# Matching side chains to a mixed surface on a KTSC domain

How should a helix cover a surface that is partly oily and partly polar? Burying nonpolar groups is generally favorable, but a polar group that gives up its water usually needs a new hydrogen-bond partner. The site studied here, on a KTSC domain-containing protein from Rhizobiaceae, has both kinds of surface close together.

Target sequence: MHRIAVSSRLIAEIAYDPDRQHLDVTFQDGVVRELAQVPTKTVSGLLTATSPGSYYMTYIRKVFPRRDGTAASQSARTA

Starting binder, an 83-residue minibinder: SLEKELLRAMRELAKKLSEKAIERAVEIFSRKDPQAGAIMFVFYLIYREARKEGKSKEEIRKALNKYIEEVKKEFEKAEKANQ

Co-folded model of the target and the binder:
């Protein structure tokens, strides 16, 4: 998984595994979002966008499943 | 210049089609400049996608060379806008 710095007021860096289609987004405040099922074209779009932050908010946020949340707190504790 | 260095590197990498060499170039350029790193990473993703689709070496080179030309045009466009 390669870490790529991003020039953005929102996003500090990303890490992407094209084989697993796993995208980790590290925000400037240190929060990390671990996403699954992210197509390579979406990552290329993010990295070539005029505003990577706007691209993320429009095409990535709430579109792809989180993989860390599935494994962590939101899981089986209520069921 | 960094732009010329990046274009030269991408052209050499398109000839070799070595995944390890491309991955190393991603790291090298990312340390030099975030934009250069991102450009090289997109180059890498084009390579990886073409490999996953079973494209021939010739088809992969064609796709990579098309991207190189697009990057070259963007650099030239930015340079003229600053004149």

The target presents His2, Ile4 and Tyr16 on strands, Pro18 and Asp19 on a loop, and Thr40, Val43, Ser44 and Leu47 on a helical face. The binder meets them mainly with its third helix, while its second helix reaches target His2.

Every structure and outcome here is computed, not measured in an experiment. Each mutant is compared with the parent, the best design so far, and its mutations carry forward only if it is predicted to be an improvement. All mutations are in the binder, and target residues are always identified as the target's.

## 1. L45T and R48K

Would you expect L45T with R48K to loosen the binder's hold on the target?

Result: Yes, the predicted hold is far looser. In the parent, Leu45 on helix 3 nestles against target Tyr16, Pro18, Thr40 and Val43, while Arg48 rests on target Pro18 and forms a salt bridge with target Asp19. The mutant cannot be placed reliably on the target. Threonine is shorter and more polar than leucine, and lysine keeps arginine's charge with fewer hydrogen-bond donors, so either change could contribute.

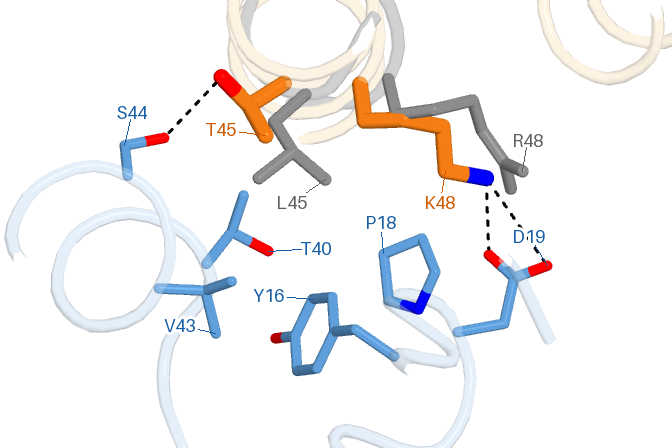
L45T and R48K near target Tyr16, Pro18, Asp19, Thr40 and Val43, with old side chains in gray, new ones in orange and target residues in blue. Each close-up shows one of several predicted models, with close polar atoms joined by dashes; the text goes by what most predictions agree on, which may be fewer bonds.

## 2. L45V, R48M and E49A

Would L45V, R48M and E49A make the binder better?

Result: Probably not; it looks much worse. Again no dependable bound arrangement emerges. Valine is nonpolar but has less reach than leucine, methionine cannot form the salt bridge with target Asp19, and alanine cannot replace Glu49's hydrogen bond to target Thr40. The three effects cannot be separated.

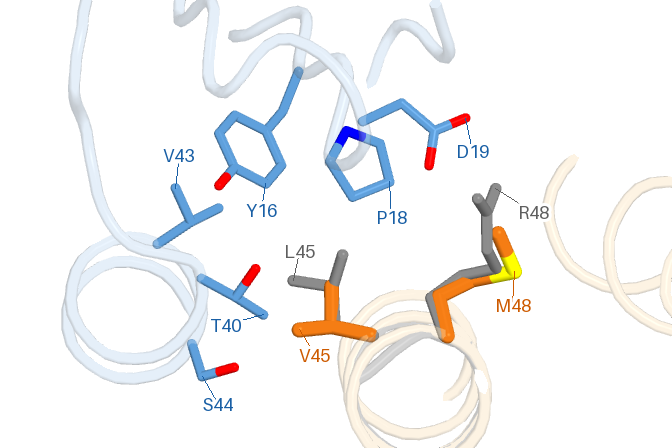
L45V and R48M, overlaid on the parent's pose, near target Tyr16, Pro18, Asp19, Thr40 and Val43.

## 3. E49K and K52R

Do E49K and K52R weaken or strengthen binding?

Result: They are predicted to weaken it. Arg52 preserves the hydrogen bond that Lys52 makes to the backbone of target Pro18. Lys49, however, finds no lasting partner, and the bond to target Thr40 disappears. That makes position 49 the likelier cause, though it is not changed alone.

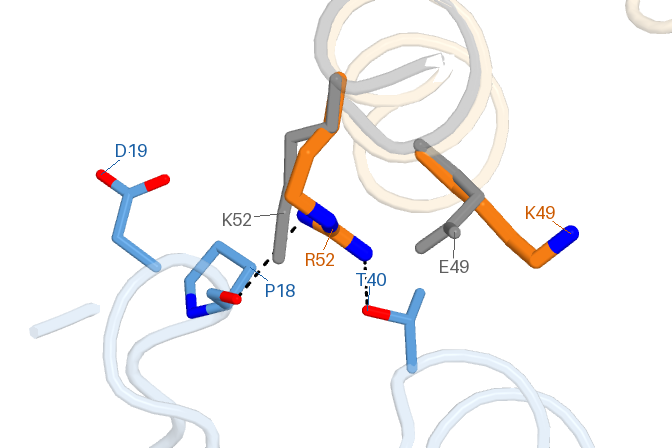
K52R and E49K beside target Pro18, Asp19 and Thr40.

## 4. F41Y and R48F

Do F41Y and R48F impair binding?

Result: No, they improve predicted binding, and this mutant becomes the parent. Tyr41 keeps phenylalanine's contacts with target His2, Ile4, Tyr16 and Leu47, and its hydroxyl adds a hydrogen bond to the backbone of target Tyr16. Phe48 gives up the salt bridge and lies against target Pro18 and Asp19. Aromatic rings often pack well on proline, and an exposed salt bridge may be worth little in water. Either mutation, or both, could supply the gain.

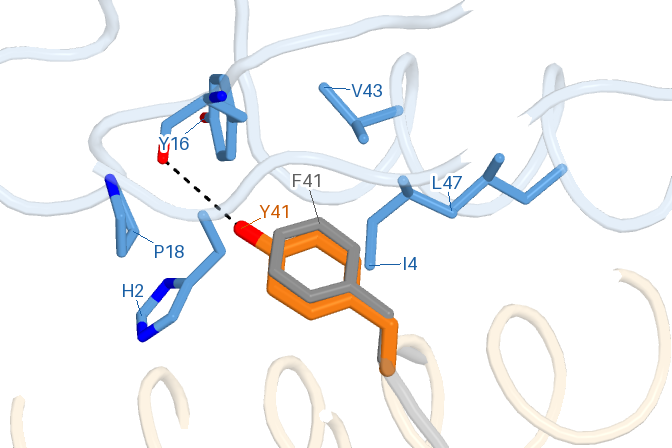
F41Y among target His2, Ile4, Tyr16, Pro18, Val43 and Leu47.

## 5. A38Q and L45A

Does the mutant with A38Q and L45A bind more tightly or more loosely than the parent?

Result: Far more loosely, by prediction. Ala38, on helix 3, only grazes target Ile4 and Leu47, and glutamine brings a longer, polar side chain to that nonpolar spot. Alanine at 45 removes most of the side chain that reaches target Tyr16, Pro18, Thr40 and Val43. As with the earlier mutants that shorten Leu45, no convincing complex forms.

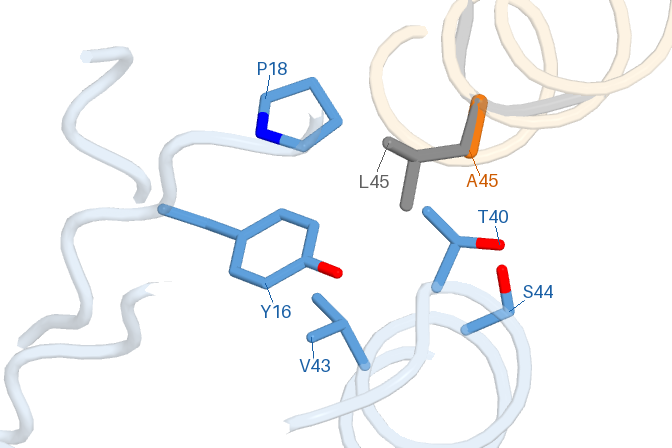
L45A, overlaid on the parent's pose, near target Tyr16, Pro18, Thr40, Val43 and Ser44.

## 6. I60T

Is binding better after I60T, or not?

Result: Not better; predicted binding is about the same. Position 60 lies on helix 4, where neither isoleucine nor threonine makes sustained contact with the target. The smaller, polar residue appears to be tolerated, but the parent keeps Ile60.

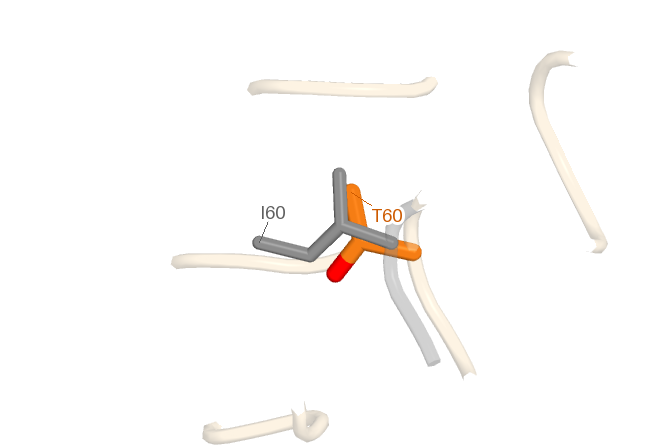
I60T, with no target residue close enough to be drawn.

## 7. P34K, E58A and I68T

Would you expect P34K, E58A and I68T to loosen the binder's hold?

Result: No, the modelled hold tightens, and all three mutations pass into the new parent. Pro34, on helix 3, only brushes target Ala5, whereas Lys34 packs against it, plausibly using the nonpolar stem of its side chain. Positions 58 and 68, on helix 4, stay off the interface before and after. The visible gain is at 34, but indirect effects from the other two cannot be excluded.

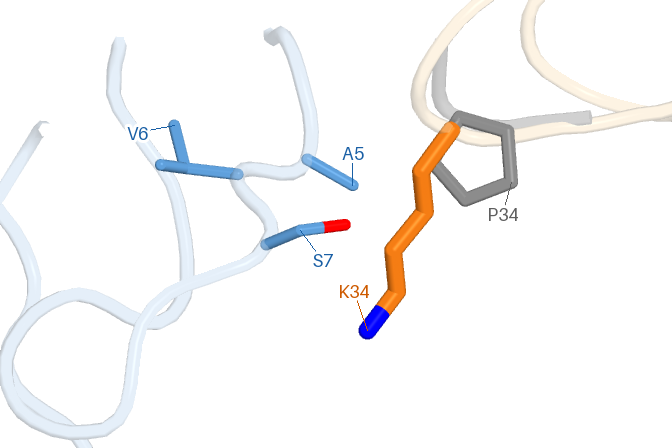
P34K beside target Ala5, Val6 and Ser7.

## 8. E49I

Would E49I make the binder better?

Result: Probably not; it looks far worse. Glu49 both touches target Thr40 and hydrogen-bonds to it. Isoleucine keeps the touch but has no side-chain group to pair with the threonine hydroxyl. This single mutation suggests that covering target Thr40 is a poor substitute for bonding to it.

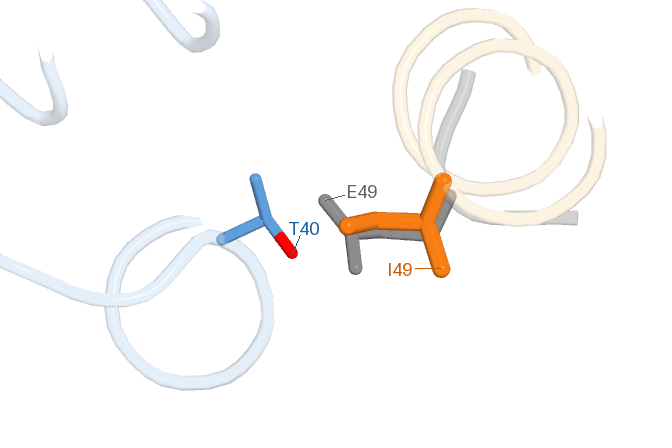
E49I next to target Thr40.

## 9. A38E

Does A38E weaken or strengthen binding?

Result: It weakens binding in the prediction. Ala38 sits against target Leu47. Glutamate loses that contact and instead hydrogen-bonds to the side chain and backbone of target Ser7. The new bonds apparently fail to repay the lost packing and the cost of bringing a charge near nonpolar surface.

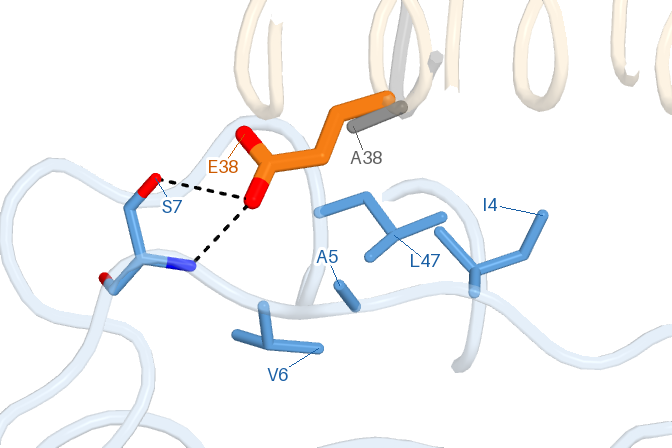
A38E near target Ile4, Ala5, Val6, Ser7 and Leu47.

## 10. Y41W, L45F and F48H

Do Y41W, L45F and F48H impair binding?

Result: Yes, predicted binding is badly impaired. Tyr41 in this parent hydrogen-bonds to target His2. Tryptophan loses that bond, along with the contacts to target Tyr16 and Leu47. Phe45 gains target Ile4 but loses target Pro18 and Val43, while His48 stays on target Pro18 and bonds to target Asp19.

Elsewhere, Lys34 reaches target Ser7 and Lys52 bonds to the backbone of target Pro18, but Glu23 loses its bond to target His2. Such widespread rearrangement suggests that the larger rings at 41 and 45 unseat the helix, though no single mutation can be blamed.

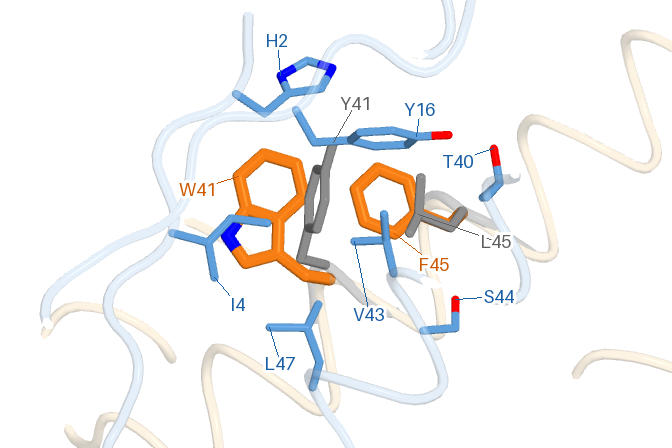
L45F and Y41W among target His2, Ile4, Tyr16, Thr40, Val43 and Leu47.

## 11. E23L

Does the E23L mutant bind more tightly or more loosely than the parent?

Result: More tightly, according to the prediction, so it becomes the parent. Glu23, on helix 2, hydrogen-bonds to target His2, and leucine replaces that bond with packing. Histidine offers a flat ring face as well as polar nitrogens. With Tyr41 already supplying a hydrogen bond, leucine may fit against the ring without the cost of stripping water from a carboxylate.

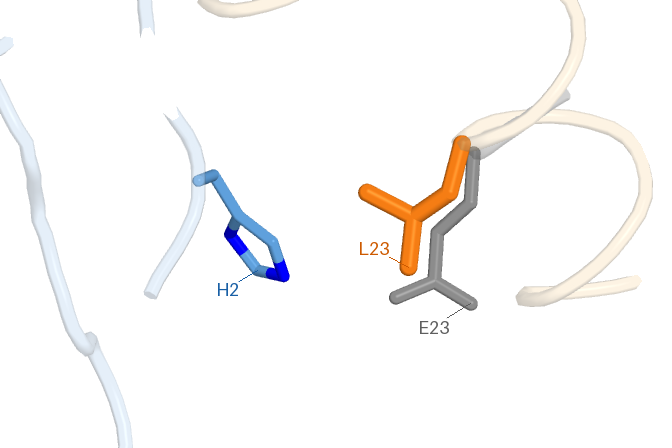
E23L next to target His2.

## 12. K34P and Y41F

Is binding better after K34P and Y41F, or not?

Result: It is not; the prediction is worse. Both mutations restore starting residues. Pro34 still contacts target Ala5, and Phe41 keeps the ring's packing partners but cannot hydrogen-bond to target His2. Tyr44 also slips off that histidine, while Leu45 picks up target Pro18. The missing hydroxyl is a plausible cause, although proline may contribute.

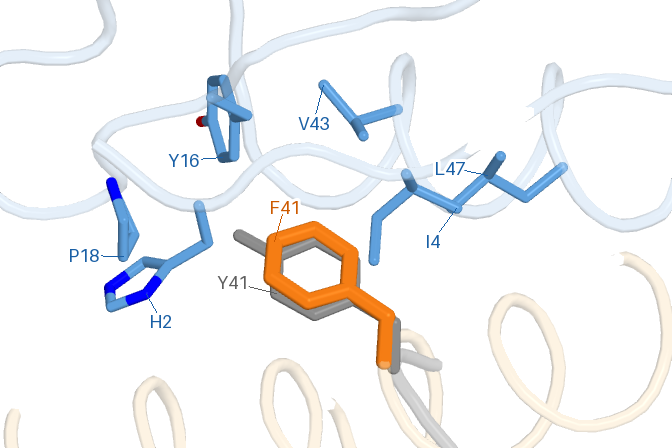
Y41F surrounded by target His2, Ile4, Tyr16, Pro18, Val43 and Leu47.

## 13. E49Q

Would you expect E49Q to loosen the binder's hold?

Result: No, the predicted hold is essentially unchanged, and the parent keeps Glu49. Glutamine packs less against target Thr40 but retains the hydrogen bond. Set beside E49I, this suggests that the bond matters more than the negative charge.

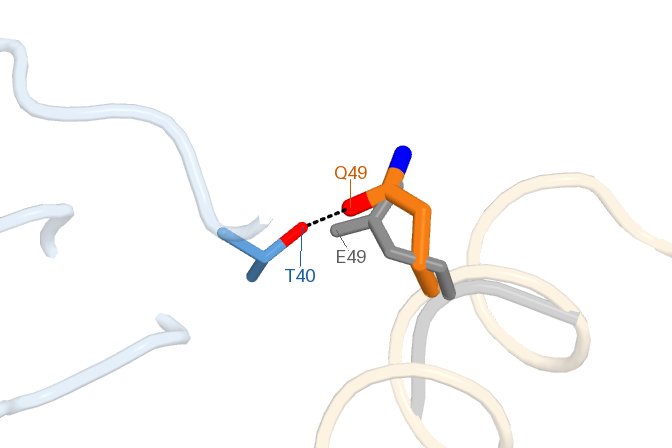
E49Q next to target Thr40.

## 14. Y41F and F48R

Would Y41F with F48R make the binder better?

Result: Probably not; it looks worse. Phe41 again keeps its packing but loses the bond to target His2. Arg48 regains the salt bridge with target Asp19, at the expense of Phe48's packing against target Pro18, Asp19 and Thr40. Leu45 gains contact with target Pro18. Reversing mutant 4 supports the value of Tyr41 and Phe48 as a pair, without dividing the credit.

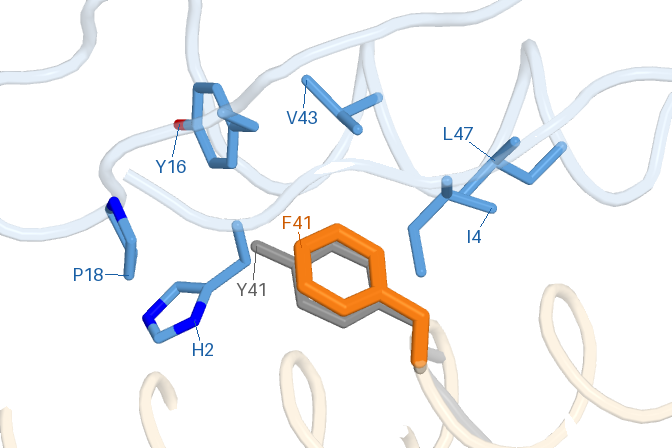
Y41F near target His2, Ile4, Tyr16 and Leu47.

## 15. V26L, E49Q and K52E

Do V26L, E49Q and K52E weaken or strengthen binding?

Result: They greatly weaken predicted binding. On helix 2, Val26 skims target Ile4, whereas Leu26 meets target His2. Tyr41 switches its hydrogen bond from that histidine to the backbone of target Tyr16, and Tyr44 loses the histidine too. Gln49 leaves target Thr40 for target Lys41, and Glu52 lacks Lys52's faint contact with target Gln21.

Since E49Q alone is tolerated, the other mutations or the combination are implicated. Leu26 may crowd target His2, and Glu52 may be repelled by target Asp19.

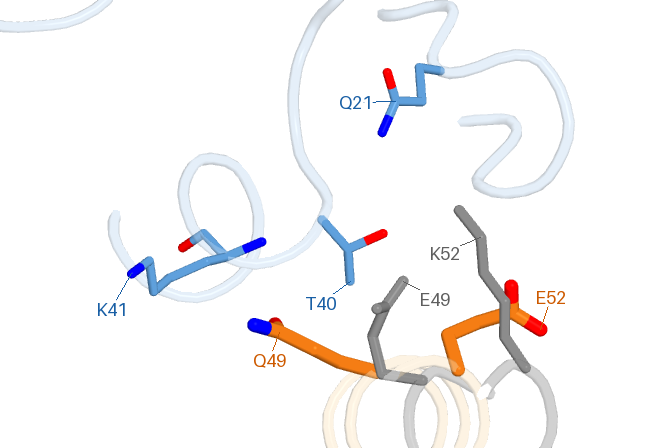
E49Q and K52E near target Gln21, Thr40 and Lys41.

## 16. L45T

Does L45T impair binding?

Result: Yes, severely, in the prediction. Leu45 here contacts target Tyr16, Thr40 and Val43, and with threonine the binder has no well-defined position on the target. This one mutation is enough to undo the modelled interface, probably because a short, polar side chain cannot fill the largely nonpolar space that leucine occupies.

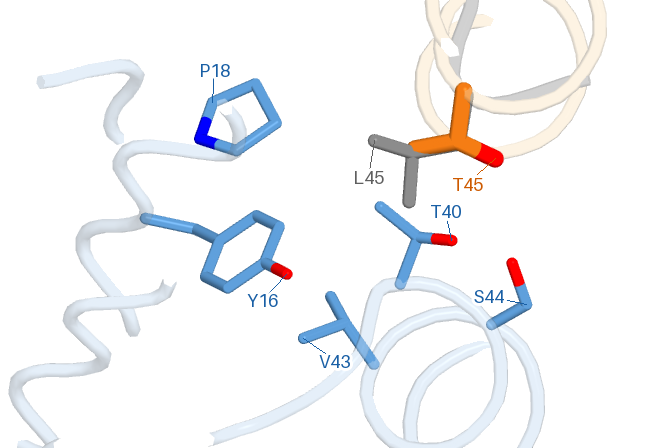
L45T, overlaid on the parent's pose, near target Tyr16, Pro18, Thr40, Val43 and Ser44.

## 17. L23M, A38K and E49R

Does the mutant with L23M, A38K and E49R bind more tightly or more loosely than the parent?

Result: It is expected to bind much more loosely. Met23 stays on target His2, and Lys38 keeps contact with target Leu47 while adding a bond to its backbone. Arg49 only grazes target Thr40 and Lys41, losing the hydrogen bond and bringing like charges together.

Around target His2, Val26 moves in, Tyr44 loses contact, and Tyr41 redirects its bond to the backbone of target Tyr16. Val42 also leaves target Ser44. Earlier mutants make positions 38 and 49 the leading suspects, though neither is isolated here.

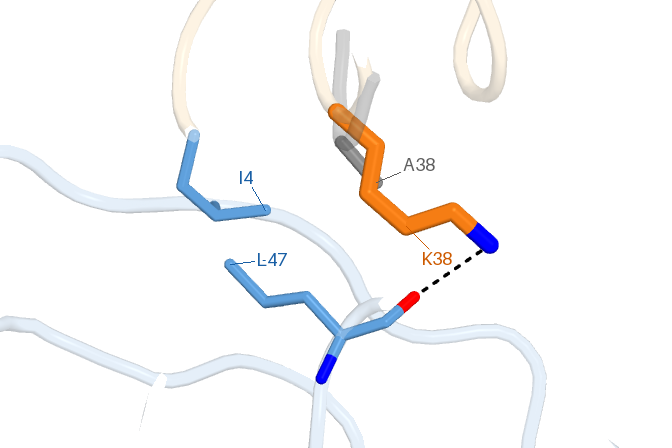
A38K beside target Ile4 and Leu47.

## 18. L23F and V42I

Is binding better after L23F and V42I, or not?

Result: No, it is predicted to be far worse. Phe23 still packs against target His2. Val42, on helix 3, contacts target Ser44, Leu47 and Thr48, and isoleucine keeps only the first two. Although Leu45 gains target Pro18, Tyr41 loses target Leu47 and Glu49 loses its bond to target Thr40. Added bulk at either position may shift the helix, so even changes that stay nonpolar can spoil a close fit.

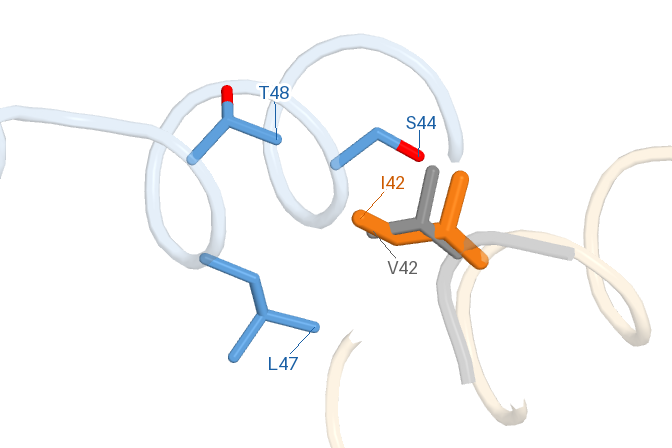
V42I beside target Ser44, Leu47 and Thr48.

## What this target wants from a binder

The best design is mutant 11, which carries E23L, P34K, F41Y, R48F, E58A and I68T. It is predicted to bind far better than the starting design, with a confidently modelled interface.

Final sequence: SLEKELLRAMRELAKKLSEKAILRAVEIFSRKDKQAGAIMYVFYLIYFEARKEGKSKAEIRKALNKYTEEVKKEFEKAEKANQ

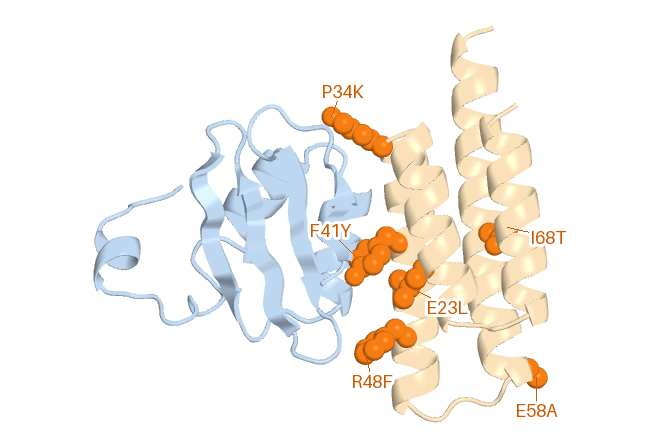
The final complex, with the target in pale blue, the binder in pale orange and side chains that differ from the start as orange spheres.

The predictions favor a closely fitted, mostly nonpolar face on helix 3. Leu45 belongs against target Tyr16, Thr40 and Val43, and every mutant that replaces it fares far worse. Small side chains, Ala38 and Val42, appear to suit the surface around target Leu47. Tyr41 and Phe48 are favored together, the first spanning target His2, Ile4, Tyr16 and Leu47, and the second covering target Pro18, Asp19 and Thr40.

Polar groups are favored in particular places. Position 49 needs a hydrogen-bond partner for target Thr40, either glutamate or glutamine. Target His2 appears best served by a bond from Tyr41 and packing from Leu23 and Tyr44. At the edge, Lys34 contacts target Ala5, though its individual benefit is uncertain.

The predictions argue against shortening Leu45, placing a nonpolar or positive side chain at 49, or putting a long, charged one at 38. Extra bulk at 23, 26, 41, 42 or 45 also looks risky, though it is tested only in combinations. A new hydrogen bond or salt bridge is not automatically a gain on this surface, especially when it displaces good packing.